Engineer: A binder for the Rhs element Vgr protein from Cytophagales faces a patch of strands and loops where charged side chains, histidines and prolines sit close together. It has to satisfy polar groups while covering nonpolar ones.

The target is: MEVGPGSTLILSEQAKKKPALYIGPGAQLVVKKGGTLELQPHTKVTIAGQLIVEEGAHFDRSPLAEVQQLGTDKLRAK

The starting nanobody is: QVQLQESGGGLVQAGGSLRLSCAASGSSRRIFSMGWYRQAPGKQREFVAISERDIIEYAGSVKGRFTISRDNAKNTVYLQMNSLEPEDTAVYYCNVQENDREYWGQGTQVTVSA

Predicted complex (target, then binder):
């Protein structure tokens, strides 16, 4: 799964406190150069795989959003 | 790298008003999140207000009395504080989030006397 150049993926709060995004074990989301991932207030994202933010990509995370990392995979910049 | 410059703090009597400003420089794009936190002596830093895109949110203790606004052309965020109470006495910090980086101002003292 990728967020490509010139694209913005906007994630927002979901009902019943469900995550707006779940990256499962062995899966990945790549935010490519010129792409943007935006987490609005009270958004929950659960990462059991990888979230990769390439050089020149943007990760705009509200301080009121919740990012939960599970397992051994981690958020990293490439 | 984002640099923050705060202004507008001071001493005011209860019921009075102050307007805080925080100007951000050093960003090549519009800043995503701009907001205000405060820390009273002996207490943990607490959320006050935030402005993100078209979303504005306030702490319950300041709703109806404080108004956050921003000027995107100047990358500047404001906090209009009305009906001030002694409990609002704190160091107020500007907070900026951009590209998963967090930036804090140096803080400005607001003192509300009875």
């Amino acid at each position: 799964m990728e967020v490509g150049p010139g694209s913005t993926l906007i994630l927002s709060e979901q009902a019943k406190k469900k995550p707006a995004l779940y990256i499962g074990p062995g899966a990945q989301l790549v935010v490519k150069k010129g792409g943007t991932l935006e987490l609005q207030p009270h958004t929950k994202v659960t990462i059991a795989g990888q979230l990769i933010v390439e050089e020149g990509a943007h990760f705009d995370r509200s301080p009121l959003a919740e990012v939960q990392q599970l397992g051994t995979d981690k958020l990293r910049a490439k | 790298q984002v640099q923050l410059q705060e202004s507008g703090g001071g001493l005011v009597q209860a019921g009075g008003s102050l307007r805080l400003s925080c100007a951000a420089s050093g960003s090549s794009r519009r800043i995503f999140s701009m907001g205000w936190y405060r820390q009273a002596p002996g207490k943990q830093r607490e959320f006050v207000a935030i402005s993100e895109r078209d979303i504005i949110e306030y702490a319950g203790s300041v709703k109806g009395r404080f108004t956050i606004s921003r000027d995107n052309a100047k990358n500047t965020v404001y906090l209009q504080m009305n009906s001030l109470e002694p409990e609002d006495t704190a160091v107020y910090y500007c907070n900026v989030q951009e590209n998963d980086r967090e930036y804090w101002g140096q803080g400005t003292q607001v003192t509300v006397s009875a």

Analyst: The starting design has no reliably placed binding mode. All structures and effects on binding here are computed, reflecting how a predicted interface is rated, and none is measured. Numbering runs sequentially along each chain, without an antibody scheme.

Engineer: How does a mutant with E52S in CDR2, plus E98D and D100N in CDR3, compare with the start?

Analyst: It is predicted to bind more tightly, and all three changes are kept. A defined pose appears, with binder Ser52 against target Pro41. Binder Asn100 rests on target Phe59, pairs with it backbone to backbone, and hydrogen-bonds to Arg61. Binder Asp98 lies near target Asp60, a potentially repulsive pairing. No single change can take the credit.

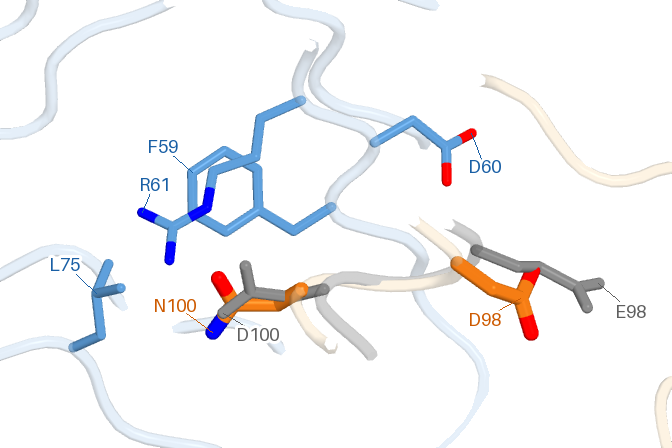
D100N and E98D beside target Phe59, Asp60 and Arg61, with old side chains gray, new ones orange and target residues blue. Dashes in these pictures mark polar contacts in a single prediction; some don't hold up in repeat predictions, and the text doesn't count them.

Engineer: What does N99S, also in CDR3, do to affinity?

Analyst: Predicted affinity decreases, so Asn99 stays. That binder residue lies against target His58 and hydrogen-bonds to the Phe59 backbone, while its own backbone bonds to Asp60. With serine the pose becomes uncertain, perhaps because the shorter side chain cannot reach the strand.

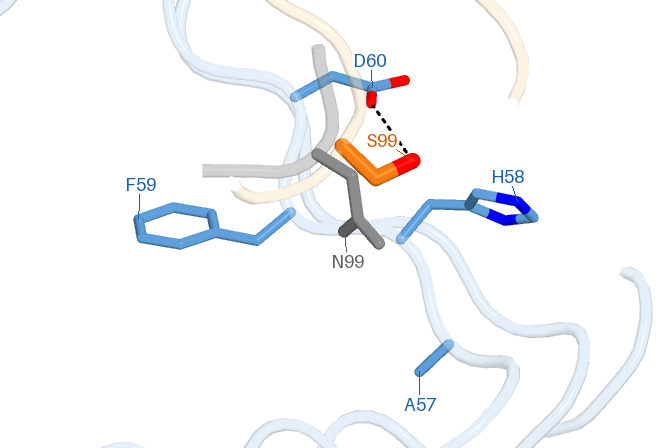
N99S near target His58, Phe59 and Asp60.

Engineer: Do S52G and E57Y together, in CDR2, make the association less stable?

Analyst: Yes, the modelled association is far less stable, and both are dropped. Binder Ser52 normally touches target Pro41, while binder Glu57 packs against and hydrogen-bonds to target His42. The mutant has no dependable pose, and either change could be responsible.

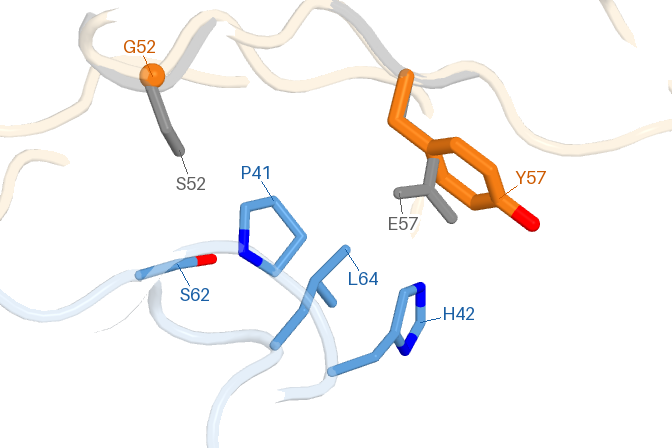
E57Y and S52G, laid onto the earlier design's pose, near target Pro41 and His42.

Engineer: Is Q97N in CDR3 likely to strengthen binding?

Analyst: Yes, stronger binding is predicted, and this becomes the best design so far. Both glutamine and asparagine sit against target Pro63. The shorter amide may fit more comfortably, but the contacts do not explain the gain.

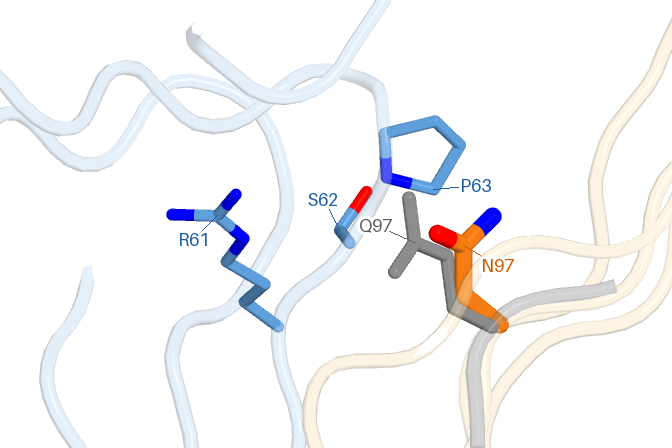
Q97N beside target Arg61, Ser62 and Pro63.

Engineer: How does a mutant combining S28D in CDR1 with N97H and N100G bind?

Analyst: It is expected to bind far more weakly than the best design so far, which stands. No trustworthy pose remains. Binder Ser28 has no lasting contact to lose, whereas Asn97 meets target Pro63 and Asn100 pairs with target Phe59. The CDR3 changes therefore seem the likelier causes, with glycine possibly loosening the loop.

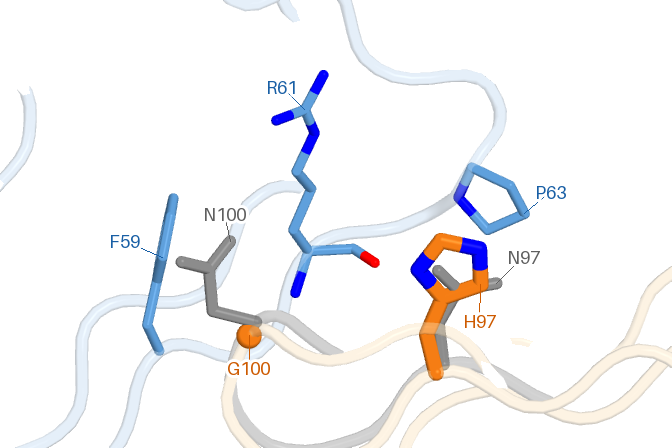
N97H and N100G near target Phe59, Arg61 and Pro63.

Engineer: What is the effect of N97H alone?

Analyst: Computed affinity falls, so Asn97 stays. Histidine still lies against target Pro63, though its larger ring may fit less well. The loss is smaller than in the triple mutant, suggesting that S28D, N100G or both add harm there.

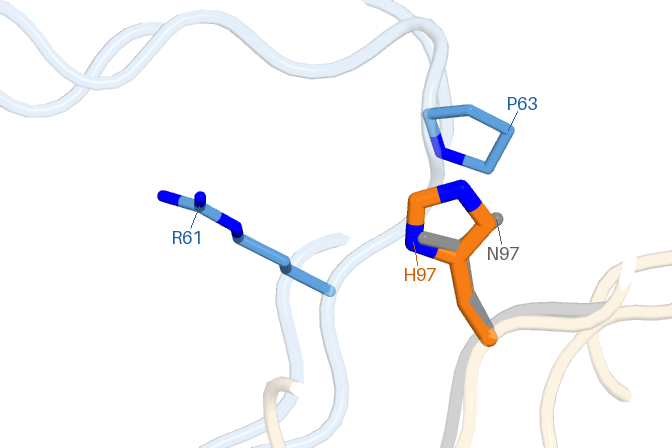
N97H beside target Arg61 and Pro63.

Engineer: Does I55R in CDR2 destabilize the complex?

Analyst: No, predicted stability is about the same, and the change is not adopted. Binder Ile55 rests on target Gln40 and Pro41, while arginine only grazes Ser12 and Gln40. Its charged tip apparently finds no useful partner in this design.

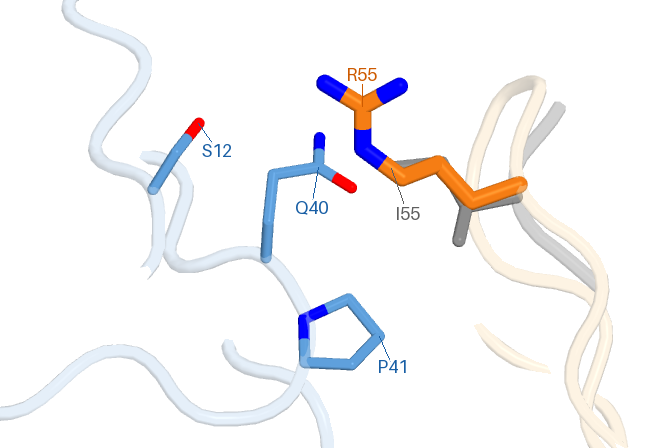
I55R near target Ser12, Gln40 and Pro41.

Engineer: Is S33A in CDR1 likely to help?

Analyst: Yes, binding is predicted to strengthen, and Ala33 is carried forward. Either side chain only brushes target Pro63. Elsewhere, binder Ser52 gains a hydrogen bond to target Ser62, and binder Glu57 meets target Leu64. Removing the hydroxyl may let the neighbouring loop settle differently.

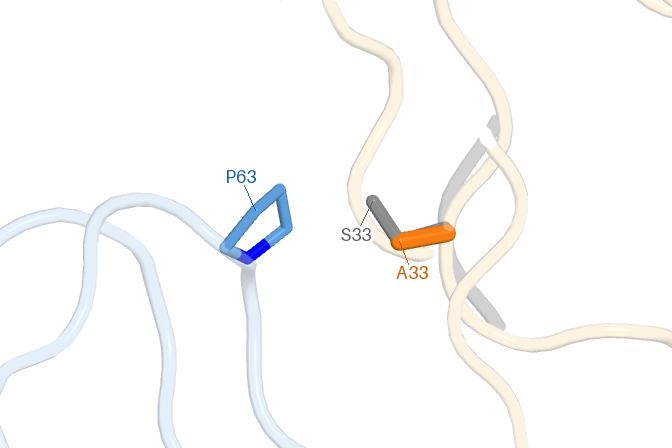
S33A beside target Pro63.

Engineer: With Ala33 in place, how does the I55R mutant bind?

Analyst: More weakly, by prediction, so Ile55 stays. Arginine keeps contact with target Pro41 but loses Gln40. Binder Arg53 reaches target Ile10, yet binder Ile50 leaves target Leu64, and binder Ser52 loses both Pro41 and Ser62. Those losses plausibly outweigh the gain.

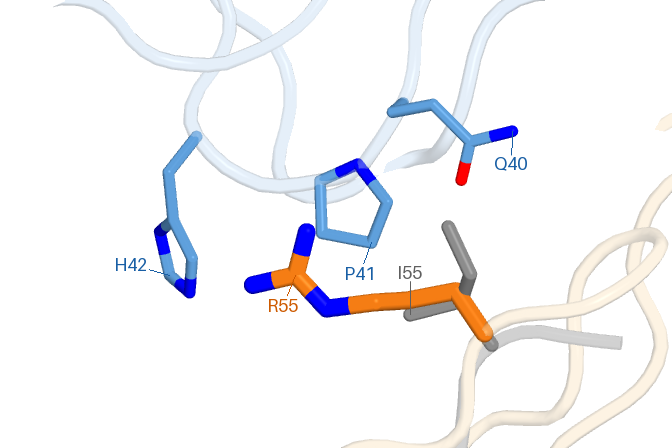
I55R near target Gln40, Pro41 and His42.

Engineer: What do N97K, N99F and N100S together do to affinity?

Analyst: Modelled affinity decreases, and none is kept. The pose shifts. Binder Lys97 hydrogen-bonds to the target Pro63 backbone, and binder Phe99 nestles among target Val53, Phe59, Leu75, Arg76 and Ala77. The binder Ser100 backbone bonds to target Gln69. However, the asparagines' hydrogen bonds to Phe59 vanish, and binder Arg29 loses target His58 and its salt bridge to Asp60. The new hydrophobic packing seems not to repay that polar network.

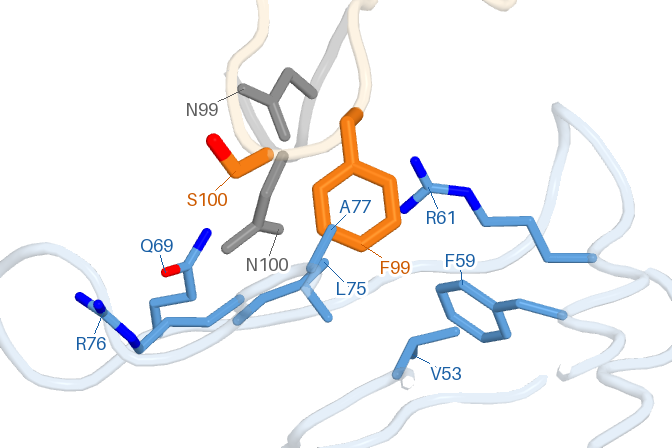
N99F and N100S, with the old binder laid onto the new pose, near target Val53, Phe59, Gln69 and Leu75.

Engineer: Do S52E and D54S in CDR2 make the association less stable?

Analyst: No, it is predicted to become more stable, and both join the best design so far. Binder Glu52, the original residue, keeps serine's contact with target Pro41 and hydrogen bond to Ser62, and also packs against Ser62. Binder position 54 has no persistent contact either way. Its neighbour Arg53 gains a salt bridge to target Asp60, perhaps freed by removal of the adjacent negative charge, though the two changes cannot be separated. Some binder packing on target Ser62 and Leu64 is lost elsewhere.

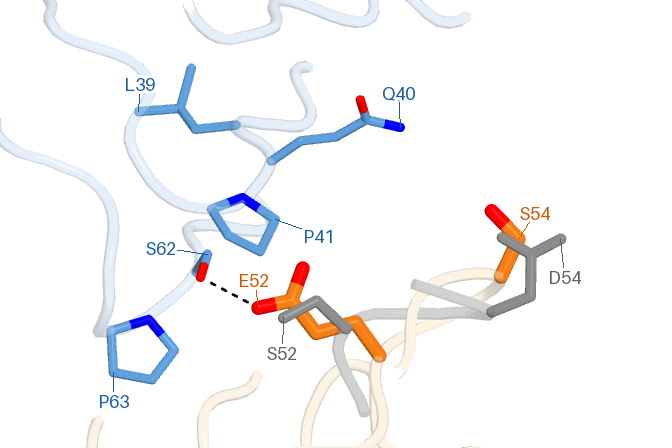
S52E and D54S near target Gln40, Pro41 and Ser62.

Engineer: Is R29L in CDR1 likely to strengthen binding?

Analyst: No, it is expected to weaken it, so Arg29 stays. The binder's arginine lies against target His58 and hydrogen-bonds to it, while leucine holds no contact. Binder Arg30 takes up His58 and a salt bridge to target Asp60, but the rearrangement costs binder Phe32 its packing on target Glu38, and binder Glu57 its packing on His42.

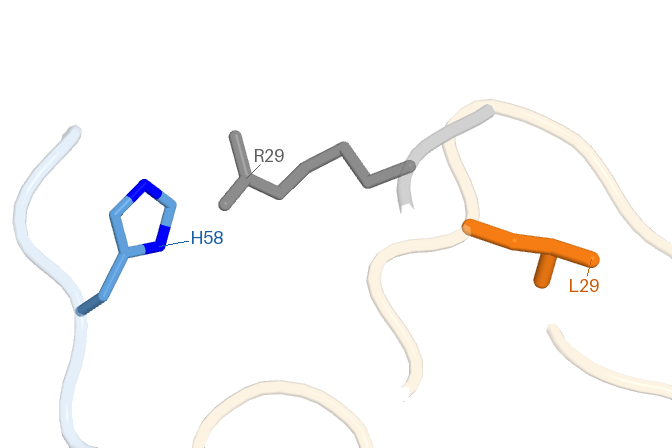
R29L beside target His58.

Engineer: And how does the R29G mutant bind?

Analyst: It is predicted to bind more weakly than the best design so far and is set aside. Glycine also loses target His58. Since both a bulky nonpolar residue and a tiny one fall short, arginine's reach and polar tip probably matter.

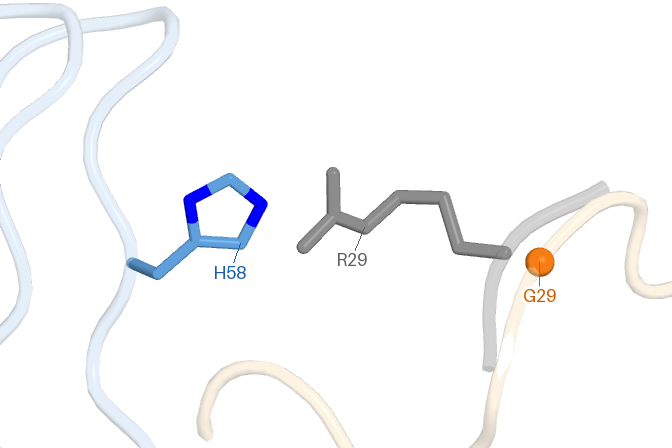
R29G beside target His58.

Engineer: How does affinity respond to E57S in CDR2 with N95W in CDR3?

Analyst: Computed affinity drops sharply, and neither is retained. The mutant lacks a convincing pose. Serine may be too short to replace binder Glu57 at target His42, and tryptophan may crowd a spot where binder Asn95 only skims target Pro63. Their separate effects are unknown.

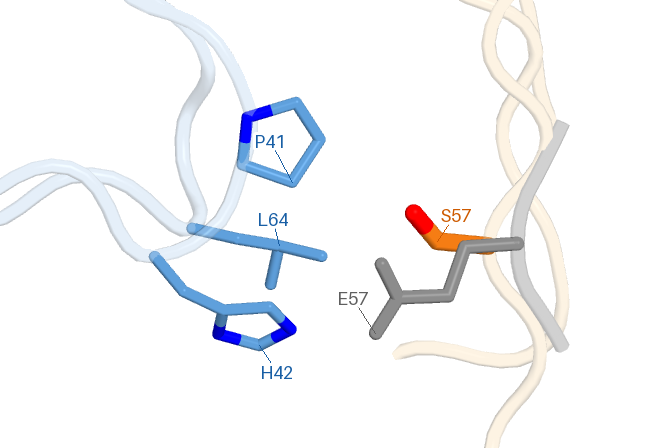
E57S near target Pro41, His42 and Leu64.

Engineer: With binder Glu52 and Ser54 in place, does I55R make the complex less stable?

Analyst: No, the modelled complex becomes more stable, and Arg55 is kept. Arginine now preserves isoleucine's packing on target Gln40 and Pro41 and adds a hydrogen bond to Gln40. Binder Ser54 also bonds to Gln40, while binder Glu57 shifts its packing from target His42 to Pro41. The same change is neutral, harmful or helpful depending on the design, so its neighbours probably determine how it sits.

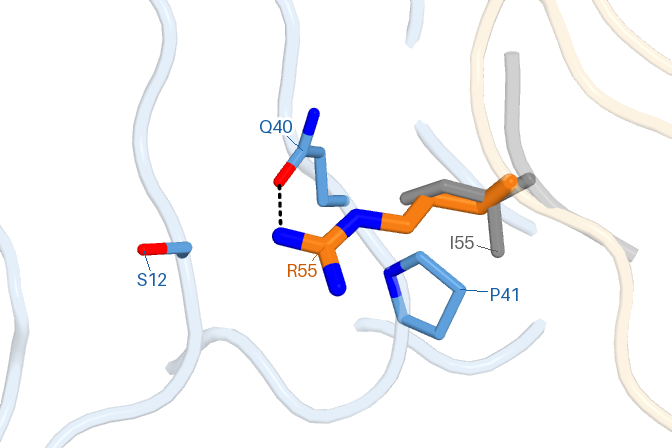
I55R beside target Ser12, Gln40 and Pro41.

Engineer: Is S54F likely to strengthen binding?

Analyst: No, the prediction is roughly neutral, and Ser54 stays. Phenylalanine trades the hydrogen bond to target Gln40 for packing against Ile10 and Glu38, apparently an even exchange.

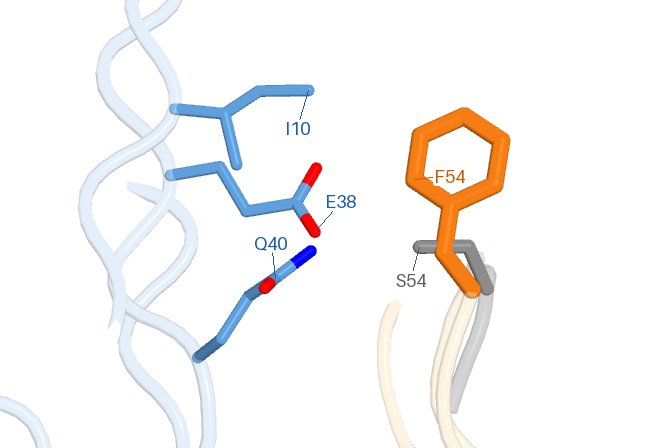
S54F near target Ile10, Glu38 and Gln40.

Engineer: Which design is best overall?

Analyst: The one carrying S33A, D54S, I55R, Q97N, E98D and D100N, with Glu52 restored. It has a confidently modelled interface and is predicted to bind far better than the start.

Its sequence is: QVQLQESGGGLVQAGGSLRLSCAASGSSRRIFAMGWYRQAPGKQREFVAISERSRIEYAGSVKGRFTISRDNAKNTVYLQMNSLEPEDTAVYYCNVNDNNREYWGQGTQVTVSA

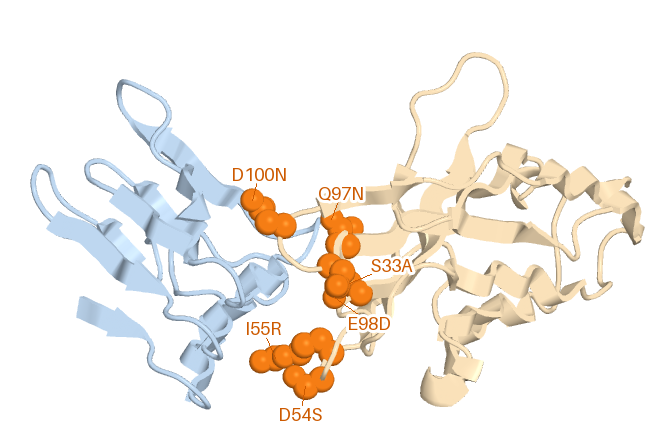
The whole final complex, with the target pale blue, the binder pale orange and side chains that differ from the start as orange spheres.

Engineer: What does this target want from a binder?

Analyst: The predictions favor a CDR3 that hydrogen-bonds along the target strand around Phe59, through binder Asn99 and Asn100, with compact Asn97 against target Pro63. They favor arginines facing the target's acids: binder Arg29 at His58 and Asp60, and binder Arg53 at Glu38 and Asp60. In CDR2, long polar side chains suit the target's loops, with binder Glu52 bonding to Ser62, Glu57 to His42, and Arg55 to Gln40, the last helping only alongside Glu52 and Ser54. Binder Phe32, Phe47 and Ile50 supply nonpolar packing, and alanine is preferred to serine at binder position 33.

The predictions disfavor leucine or glycine at binder position 29, histidine at 97 and serine at 99. Combined changes that strip away the polar contacts at binder positions 57 or 100 also fare poorly, even when they add an aromatic ring.